# A nanobody against arsenate reductase

The nanobody covers a patch of arsenate reductase from Pseudomonadota made of helices and a connecting loop, where hydrophobic side chains lie among acidic ones. All structures and binding outcomes here are computed from modeled complexes, not measured.

Target sequence: MSRKVTIYHNPRCSKSRETLALLKDKGVEPEVVLYLDTPPDADTLKQLLKQLGFSSARQLMRHKEDLYRELILADPALTEDQLIAAMIDNPRLIERPIVVNEKGARIGRPPEAVLEILP

Starting nanobody: EVQLLESGGGLVQPGGSLRLSCAASGFTFSSYGMSWVRQAPGKGPEWVSGIGSSGSTTYYADSVKGRFTISRDNSKNTLYLQMNSLRAEDTAVYYCARYSLTSSGRFRVYRGQGTLVTVSS

Backbone model:
Amino acid sequence: MSRKVTIYHNPRCSKSRETLALLKDKGVEPEVVLYLDTPPDADTLKQLLKQLGFSSARQLMRHKEDLYRELILADPALTEDQLIAAMIDNPRLIERPIVVNEKGARIGRPPEAVLEILP
Amino acid sequence: EVQLLESGGGLVQPGGSLRLSCAASGFTFSSYGMSWVRQAPGKGPEWVSGIGSSGSTTYYADSVKGRFTISRDNSKNTLYLQMNSLRAEDTAVYYCARYSLTSSGRFRVYRGQGTLVTVSS
Repeated sequence: MSRKVTIYHNPRCSKSRETLALLKDKGVEPEVVLYLDTPPDADTLKQLLKQLGFSSARQLMRHKEDLYRELILADPALTEDQLIAAMIDNPRLIERPIVVNEKGARIGRPPEAVLEILP
Repeated sequence: EVQLLESGGGLVQPGGSLRLSCAASGFTFSSYGMSWVRQAPGKGPEWVSGIGSSGSTTYYADSVKGRFTISRDNSKNTLYLQMNSLRAEDTAVYYCARYSLTSSGRFRVYRGQGTLVTVSS
């Protein structure tokens, strides 16, 4: 009985590539989601935040991304639903990679952090 | 149609003061939190201050804390920013902003044309 592991992956990101390689070295063949091509929907992002143990969508965002500034996402008046919608519309805002299984989720920064949820 | 009109900008010496206003129309102003955002020449937008729909909760960027005061008058559909102890780095076009989700779940930022504040000795 195989256990499903998913990686939200950007092949142009070194940490994302290193994390995928680490999973394969550990004998894991994850389902790869190219989230820039197929952005997660709102329910998926909400579930990821829960699995990551994050209390705010901002914890899943790349704060150094130019678009974070351009959309004024630091504004505390923004609701969680608005922040999630911004990530759906602009998936470059989403921090990567994200590795998910039944135990939870981890951001592979550093890549080794994902080992915490592997069997 | 959501409309936001900023006014009150101008030229002021360092250490001086200005009060900005934002006239809101086309929506129920008292139901929305509002923000001030500024954009210096050649730079991206920078969040400055925010205020809750009732006016009871206020927020400030570290760069303006103690110098700027946000307020609103819901009976006049007007947002304000009192700017004291102005510095050259406060030079920017200032916008008031409101955020929303469209019926399709798309994120939207509404802002006006802005008002220019120039701080120069």

Numbering runs sequentially along each chain, not by an antibody scheme. Initially, binder V37 and P45 rest on target I72, while binder S35, W47 and Y99 hydrogen-bond to target D75. The binder's third variable loop, CDR3, reaches the target helix bearing Q82 and D89. Below, substituted residues are always the binder's, and their contact partners the target's.

1. G33->A adds a methyl group at a CDR1 position with no lasting target contact. The predicted outcome for binding is an improvement. A33 grazes target A77 and may fill a small gap or steady the backbone. This mutant becomes the best design so far.

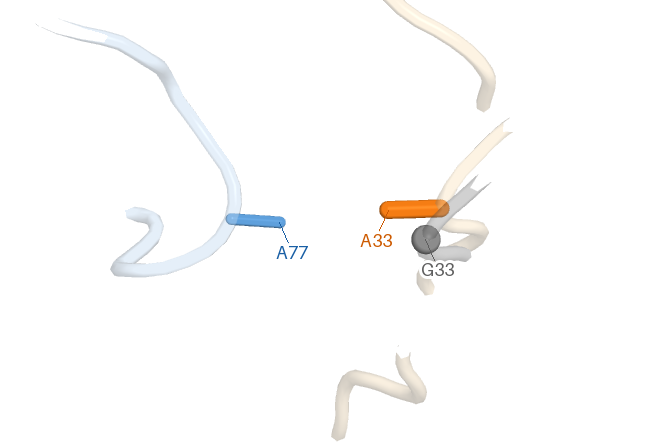
G33->A beside target A77, with the old residue gray, the new orange and the target blue. Throughout, dashed lines are the polar contacts of just the one model drawn; a bond that most other predictions lack is treated as absent in the text.

2. F107->L shrinks a CDR3 side chain lying against target L71, L73, L78, Q82, A85 and A86. Placed in the best design so far, it shifts predicted binding unfavorably. The binder sits differently, and L107 retains only L71 and a backbone hydrogen bond to D89. Lost hydrophobic coverage probably matters in this setting, and F107 stays.

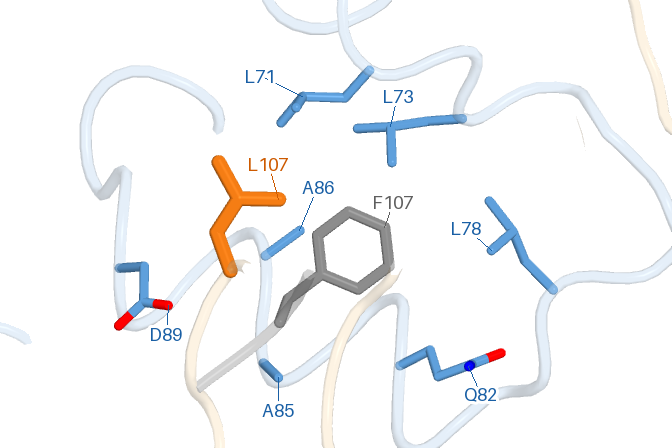
F107->L with target L71, L73, L78, Q82, A85, A86 and D89.

3. G105->F puts a ring on a CDR3 position that only brushes target A85. The prediction is that it strengthens binding. F105 merely skims D89, so its contacts do not explain the gain. The substitution is carried forward alongside A33.

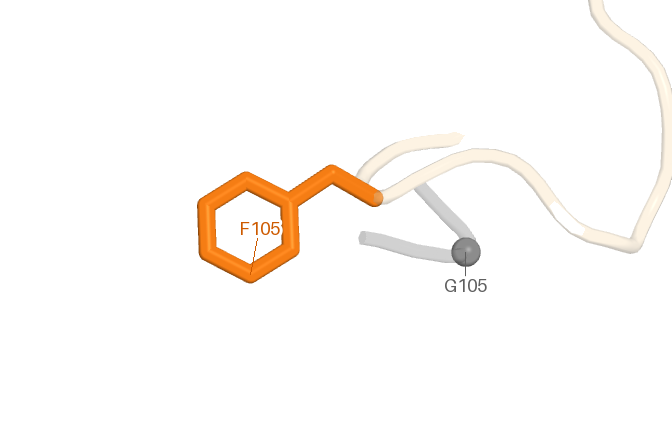
G105->F, with the old binder laid onto the new pose and no target residue near enough to draw.

4. S35->K replaces the CDR1 serine that hydrogen-bonds to target D75. On evaluation, this mutant is predicted to bind far more weakly than the best design so far. No reliable binding arrangement emerges. Lysine's charge complements aspartate, but its length probably cannot be accommodated, and S35 stays.

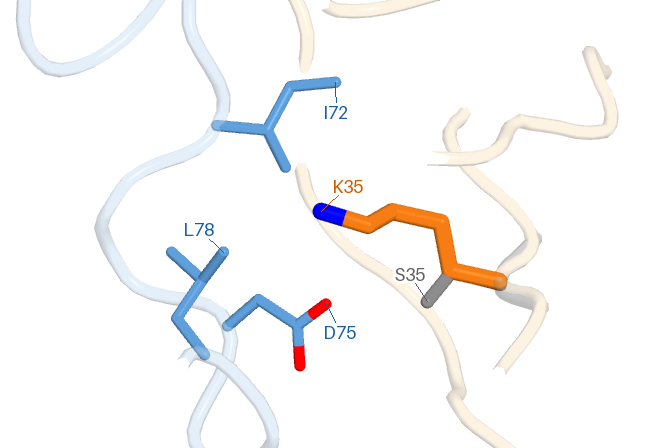
S35->K with target I72, D75 and L78.

5. F105->N and V109->M change CDR3 residues that respectively skim target D89 and rest on L71. Think of the pair as a predicted downgrade to binding. N105 brushes A85, while M109 touches both L71 and I72. Losing the ring may outweigh the added contact, but neither substitution is tested alone. Both are dropped.

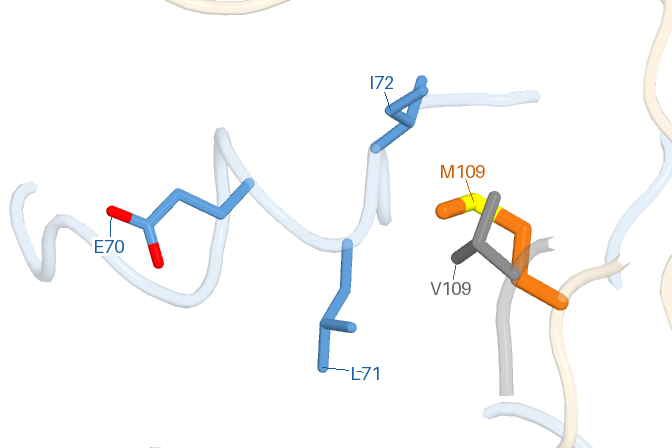
V109->M with target E70, L71 and I72.

6. Y99->K replaces a CDR3 tyrosine that hydrogen-bonds to target D75 and lies against D75 and L78. The computed outcome for binding is a loss. K99 forms a salt bridge with D75, touches I72 and L78, and makes a backbone hydrogen bond to Q82. Binder Y59 gains target A77, but binder S35 loses its bond to D75. The salt bridge apparently cannot repay losing that bond and the ring, so Y99 stays.

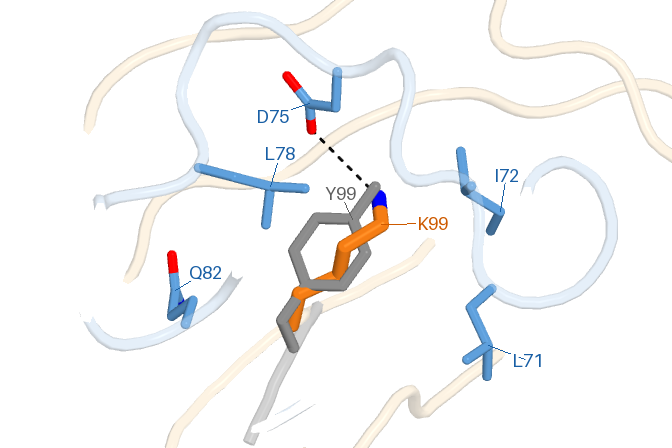
Y99->K with target L71, I72, D75, L78 and Q82.

7. Y99->H exchanges the same tyrosine, on target D75 and L78, for a smaller polar ring. In the best design so far, it moves modeled binding in the unfavorable direction. H99 lies against I72, D75 and L78, and hydrogen-bonds to the L71 backbone instead of D75. These partly hydrophobic surroundings may prefer a larger, less polar ring. Histidine is not kept.

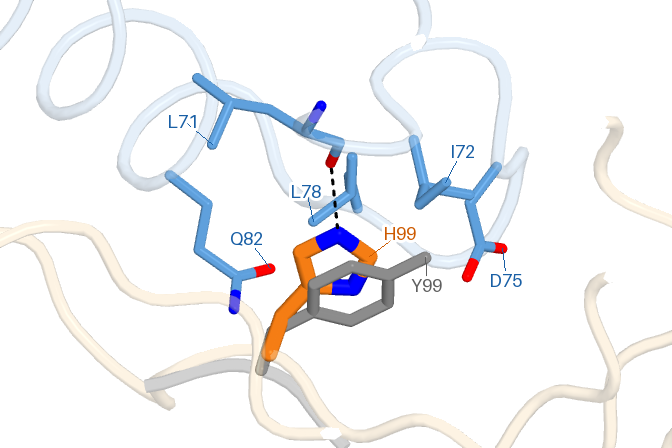
Y99->H with target L71, I72, D75, L78 and Q82.

8. F107->M and V109->F move an aromatic ring along CDR3. Beforehand, F107 spans target L71, L73, L78, Q82 and A86, and V109 touches L71. The expectation is that the pair weakens binding. M107 keeps only Q82, and F109 meets I72. Uncovering the target's leucines is a plausible cause, though the two effects cannot be separated. Neither is retained.

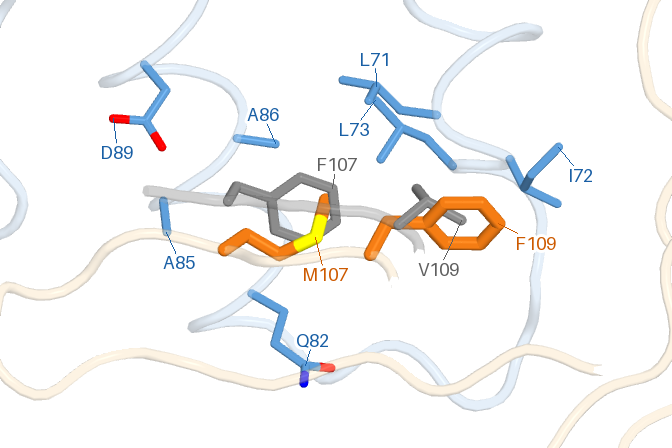
F107->M and V109->F with target L71, I72, L73, Q82, A85, A86 and D89.

9. F107->E puts a carboxylate in place of the ring covering those leucines. Once modeled, this mutant is expected to bind far more weakly than the best design so far. It finds no convincing placement, probably because a negative charge suits neither the hydrophobic patch nor nearby target D89. It is set aside.

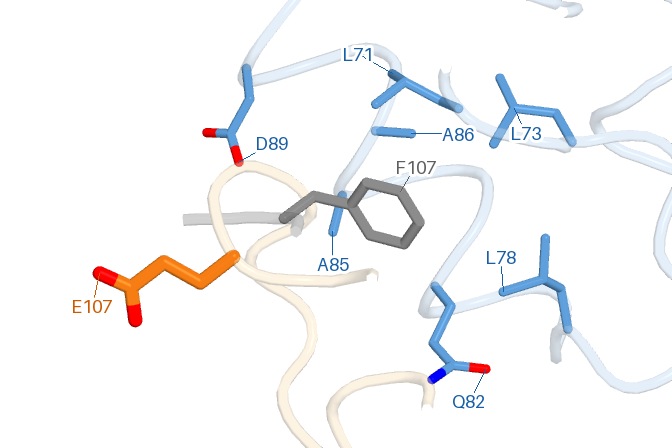
F107->E laid onto the earlier design's pose, with target L71, L73, L78, Q82, A85, A86 and D89.

10. Y99->M and R106->N replace the tyrosine on target D75 and L78 and a CDR3 arginine now just grazing D89. Think of this as a large downgrade to predicted binding. The binder repositions, with M99 on L71 and N106 lacking a consistent partner. Losing the ring, the positive charge or both may be responsible. Neither substitution is kept.

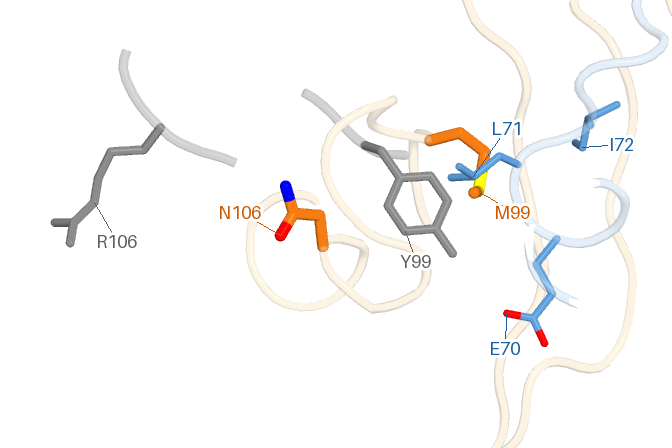
Y99->M and R106->N, with the old binder laid onto the new pose, beside target E70, L71 and I72.

11. Y99->F removes the hydroxyl from the residue hydrogen-bonded to target D75, while F107->L trims the one covering L71, L73, L78, Q82 and A86. The predicted outcome for engagement of the target is an improvement. F99 lies against I72, D75 and L78, and L107 against L78 and Q82. Position 99 thus seems to need its ring more than its hydrogen bond. F107->L was unfavorable in mutant 2, which had G105 and Y99, so either its effect depends on its neighbors or F99 outweighs it. Both substitutions join the best design so far.

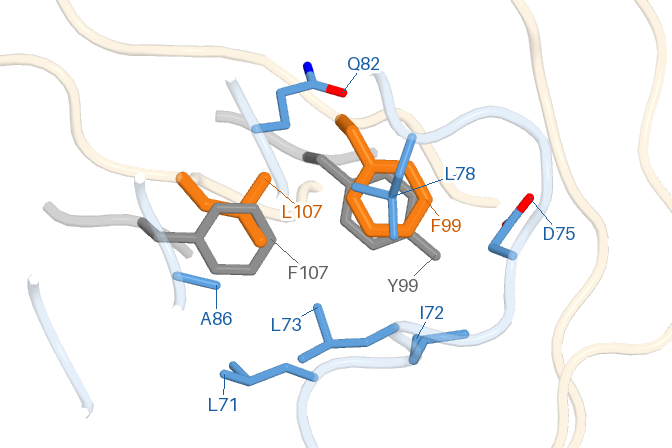
Y99->F and F107->L with target L71, I72, L73, D75, L78, Q82 and A86.

12. S35->E and L101->K introduce charges where serine bonds to target D75 and a CDR3 leucine rests on Q82. Added to the best design so far, they shift predicted binding very unfavorably. No dependable complex results. Repulsion between binder E35 and target D75 is a likely contributor, although K101 may share the blame. Both are discarded.

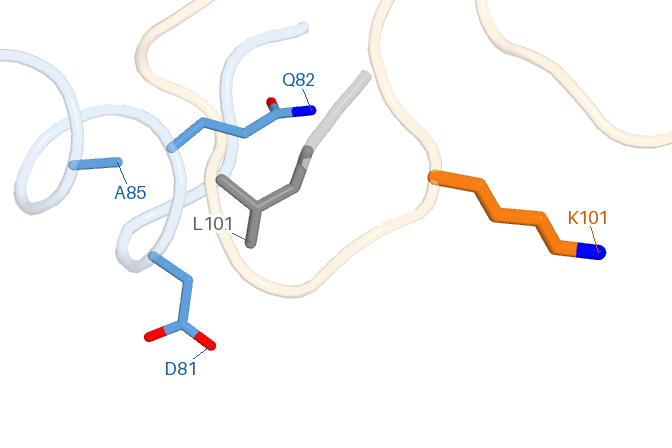
L101->K laid onto the earlier design's pose, with target D81, Q82 and A85.

13. F105->Y adds a hydroxyl to a ring that by now nestles against target A42, D81, I84, A85 and I88. The prediction is that binding is essentially unchanged. Y105 keeps those contacts and adds a hydrogen bond to D81, which perhaps only repays the cost of displacing water. F105 stays.

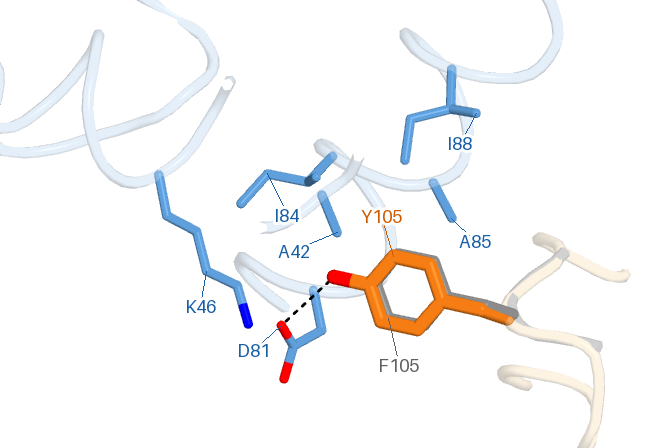
F105->Y with target A42, K46, D81, I84, A85 and I88.

14. A33->L and S100->H enlarge small residues that lightly touch target A77 and Q82, respectively. Evaluated together, they give much weaker predicted binding than the best design so far. The binder has no trustworthy placement, which suggests crowding at one or both positions. A33 and S100 remain.

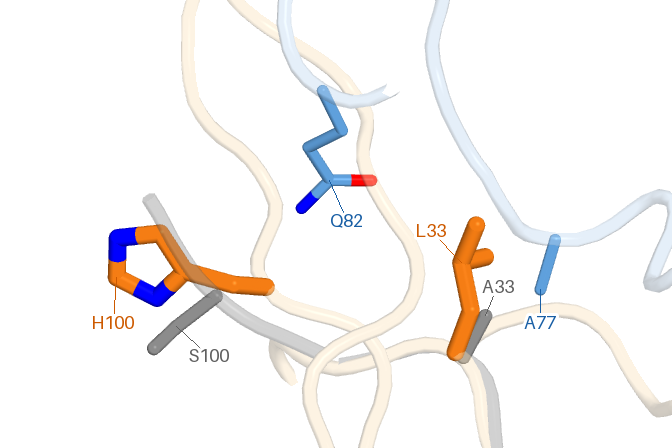
A33->L and S100->H laid onto the earlier design's pose, with target A77 and Q82.

15. L101->Y swaps the leucine resting on target Q82 for an aromatic side chain. Think of it as a major downgrade to computed binding. The complex is too uncertain to assign contacts, but the longer, rigid ring may not fit against this helix. L101 is kept.

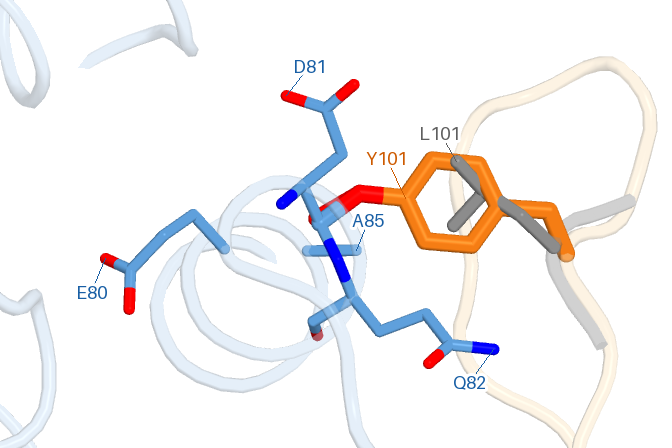
L101->Y with target E80, D81, Q82 and A85.

16. S35->H places a polar ring where serine hydrogen-bonds to target D75. The modeled outcome for binding is a large loss, with no credible docking arrangement. Lysine, glutamate (in a pair) and histidine differ in charge yet all fare poorly here, pointing to size as the likely constraint. S35 stays.

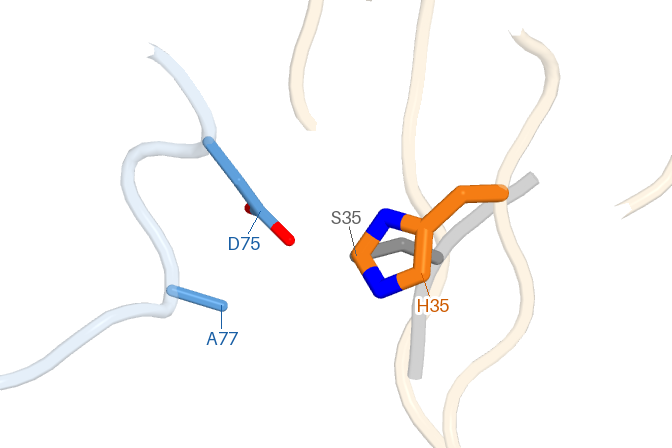
S35->H with target D75 and A77.

Mutant 11 ranks highest in the series, carrying G33->A, Y99->F, G105->F and F107->L. Its predicted binding is far better than the starting design's, and its interface is modeled with confidence.

Final nanobody: EVQLLESGGGLVQPGGSLRLSCAASGFTFSSYAMSWVRQAPGKGPEWVSGIGSSGSTTYYADSVKGRFTISRDNSKNTLYLQMNSLRAEDTAVYYCARFSLTSSFRLRVYRGQGTLVTVSS

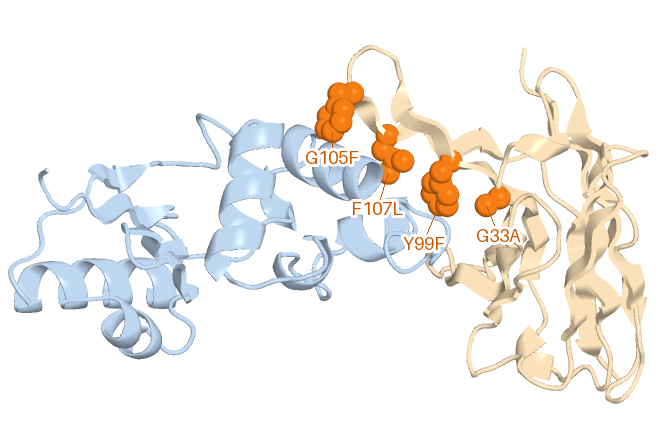
The final complex, with the target pale blue, the binder pale orange and side chains that differ from the start as orange spheres.

Against this target, the predictions favor hydrophobic coverage around a compact polar anchor. Binder S35 and W47 hydrogen-bond to target D75, while binder V37, P45, W47 and Y59 cover target I72 and P76. In CDR3, they favor phenylalanine at 99 paired with leucine at 107 over target L78, leucine at 101 against Q82, and phenylalanine or tyrosine at 105 against A42, I84, A85 and I88. Binder R106 adds a salt bridge to target D89, and alanine suits position 33. The predictions disfavor long or bulky residues at 35, lysine or histidine at 99, tyrosine at 101, an acid at 107, and enlarging 33 and 100 together.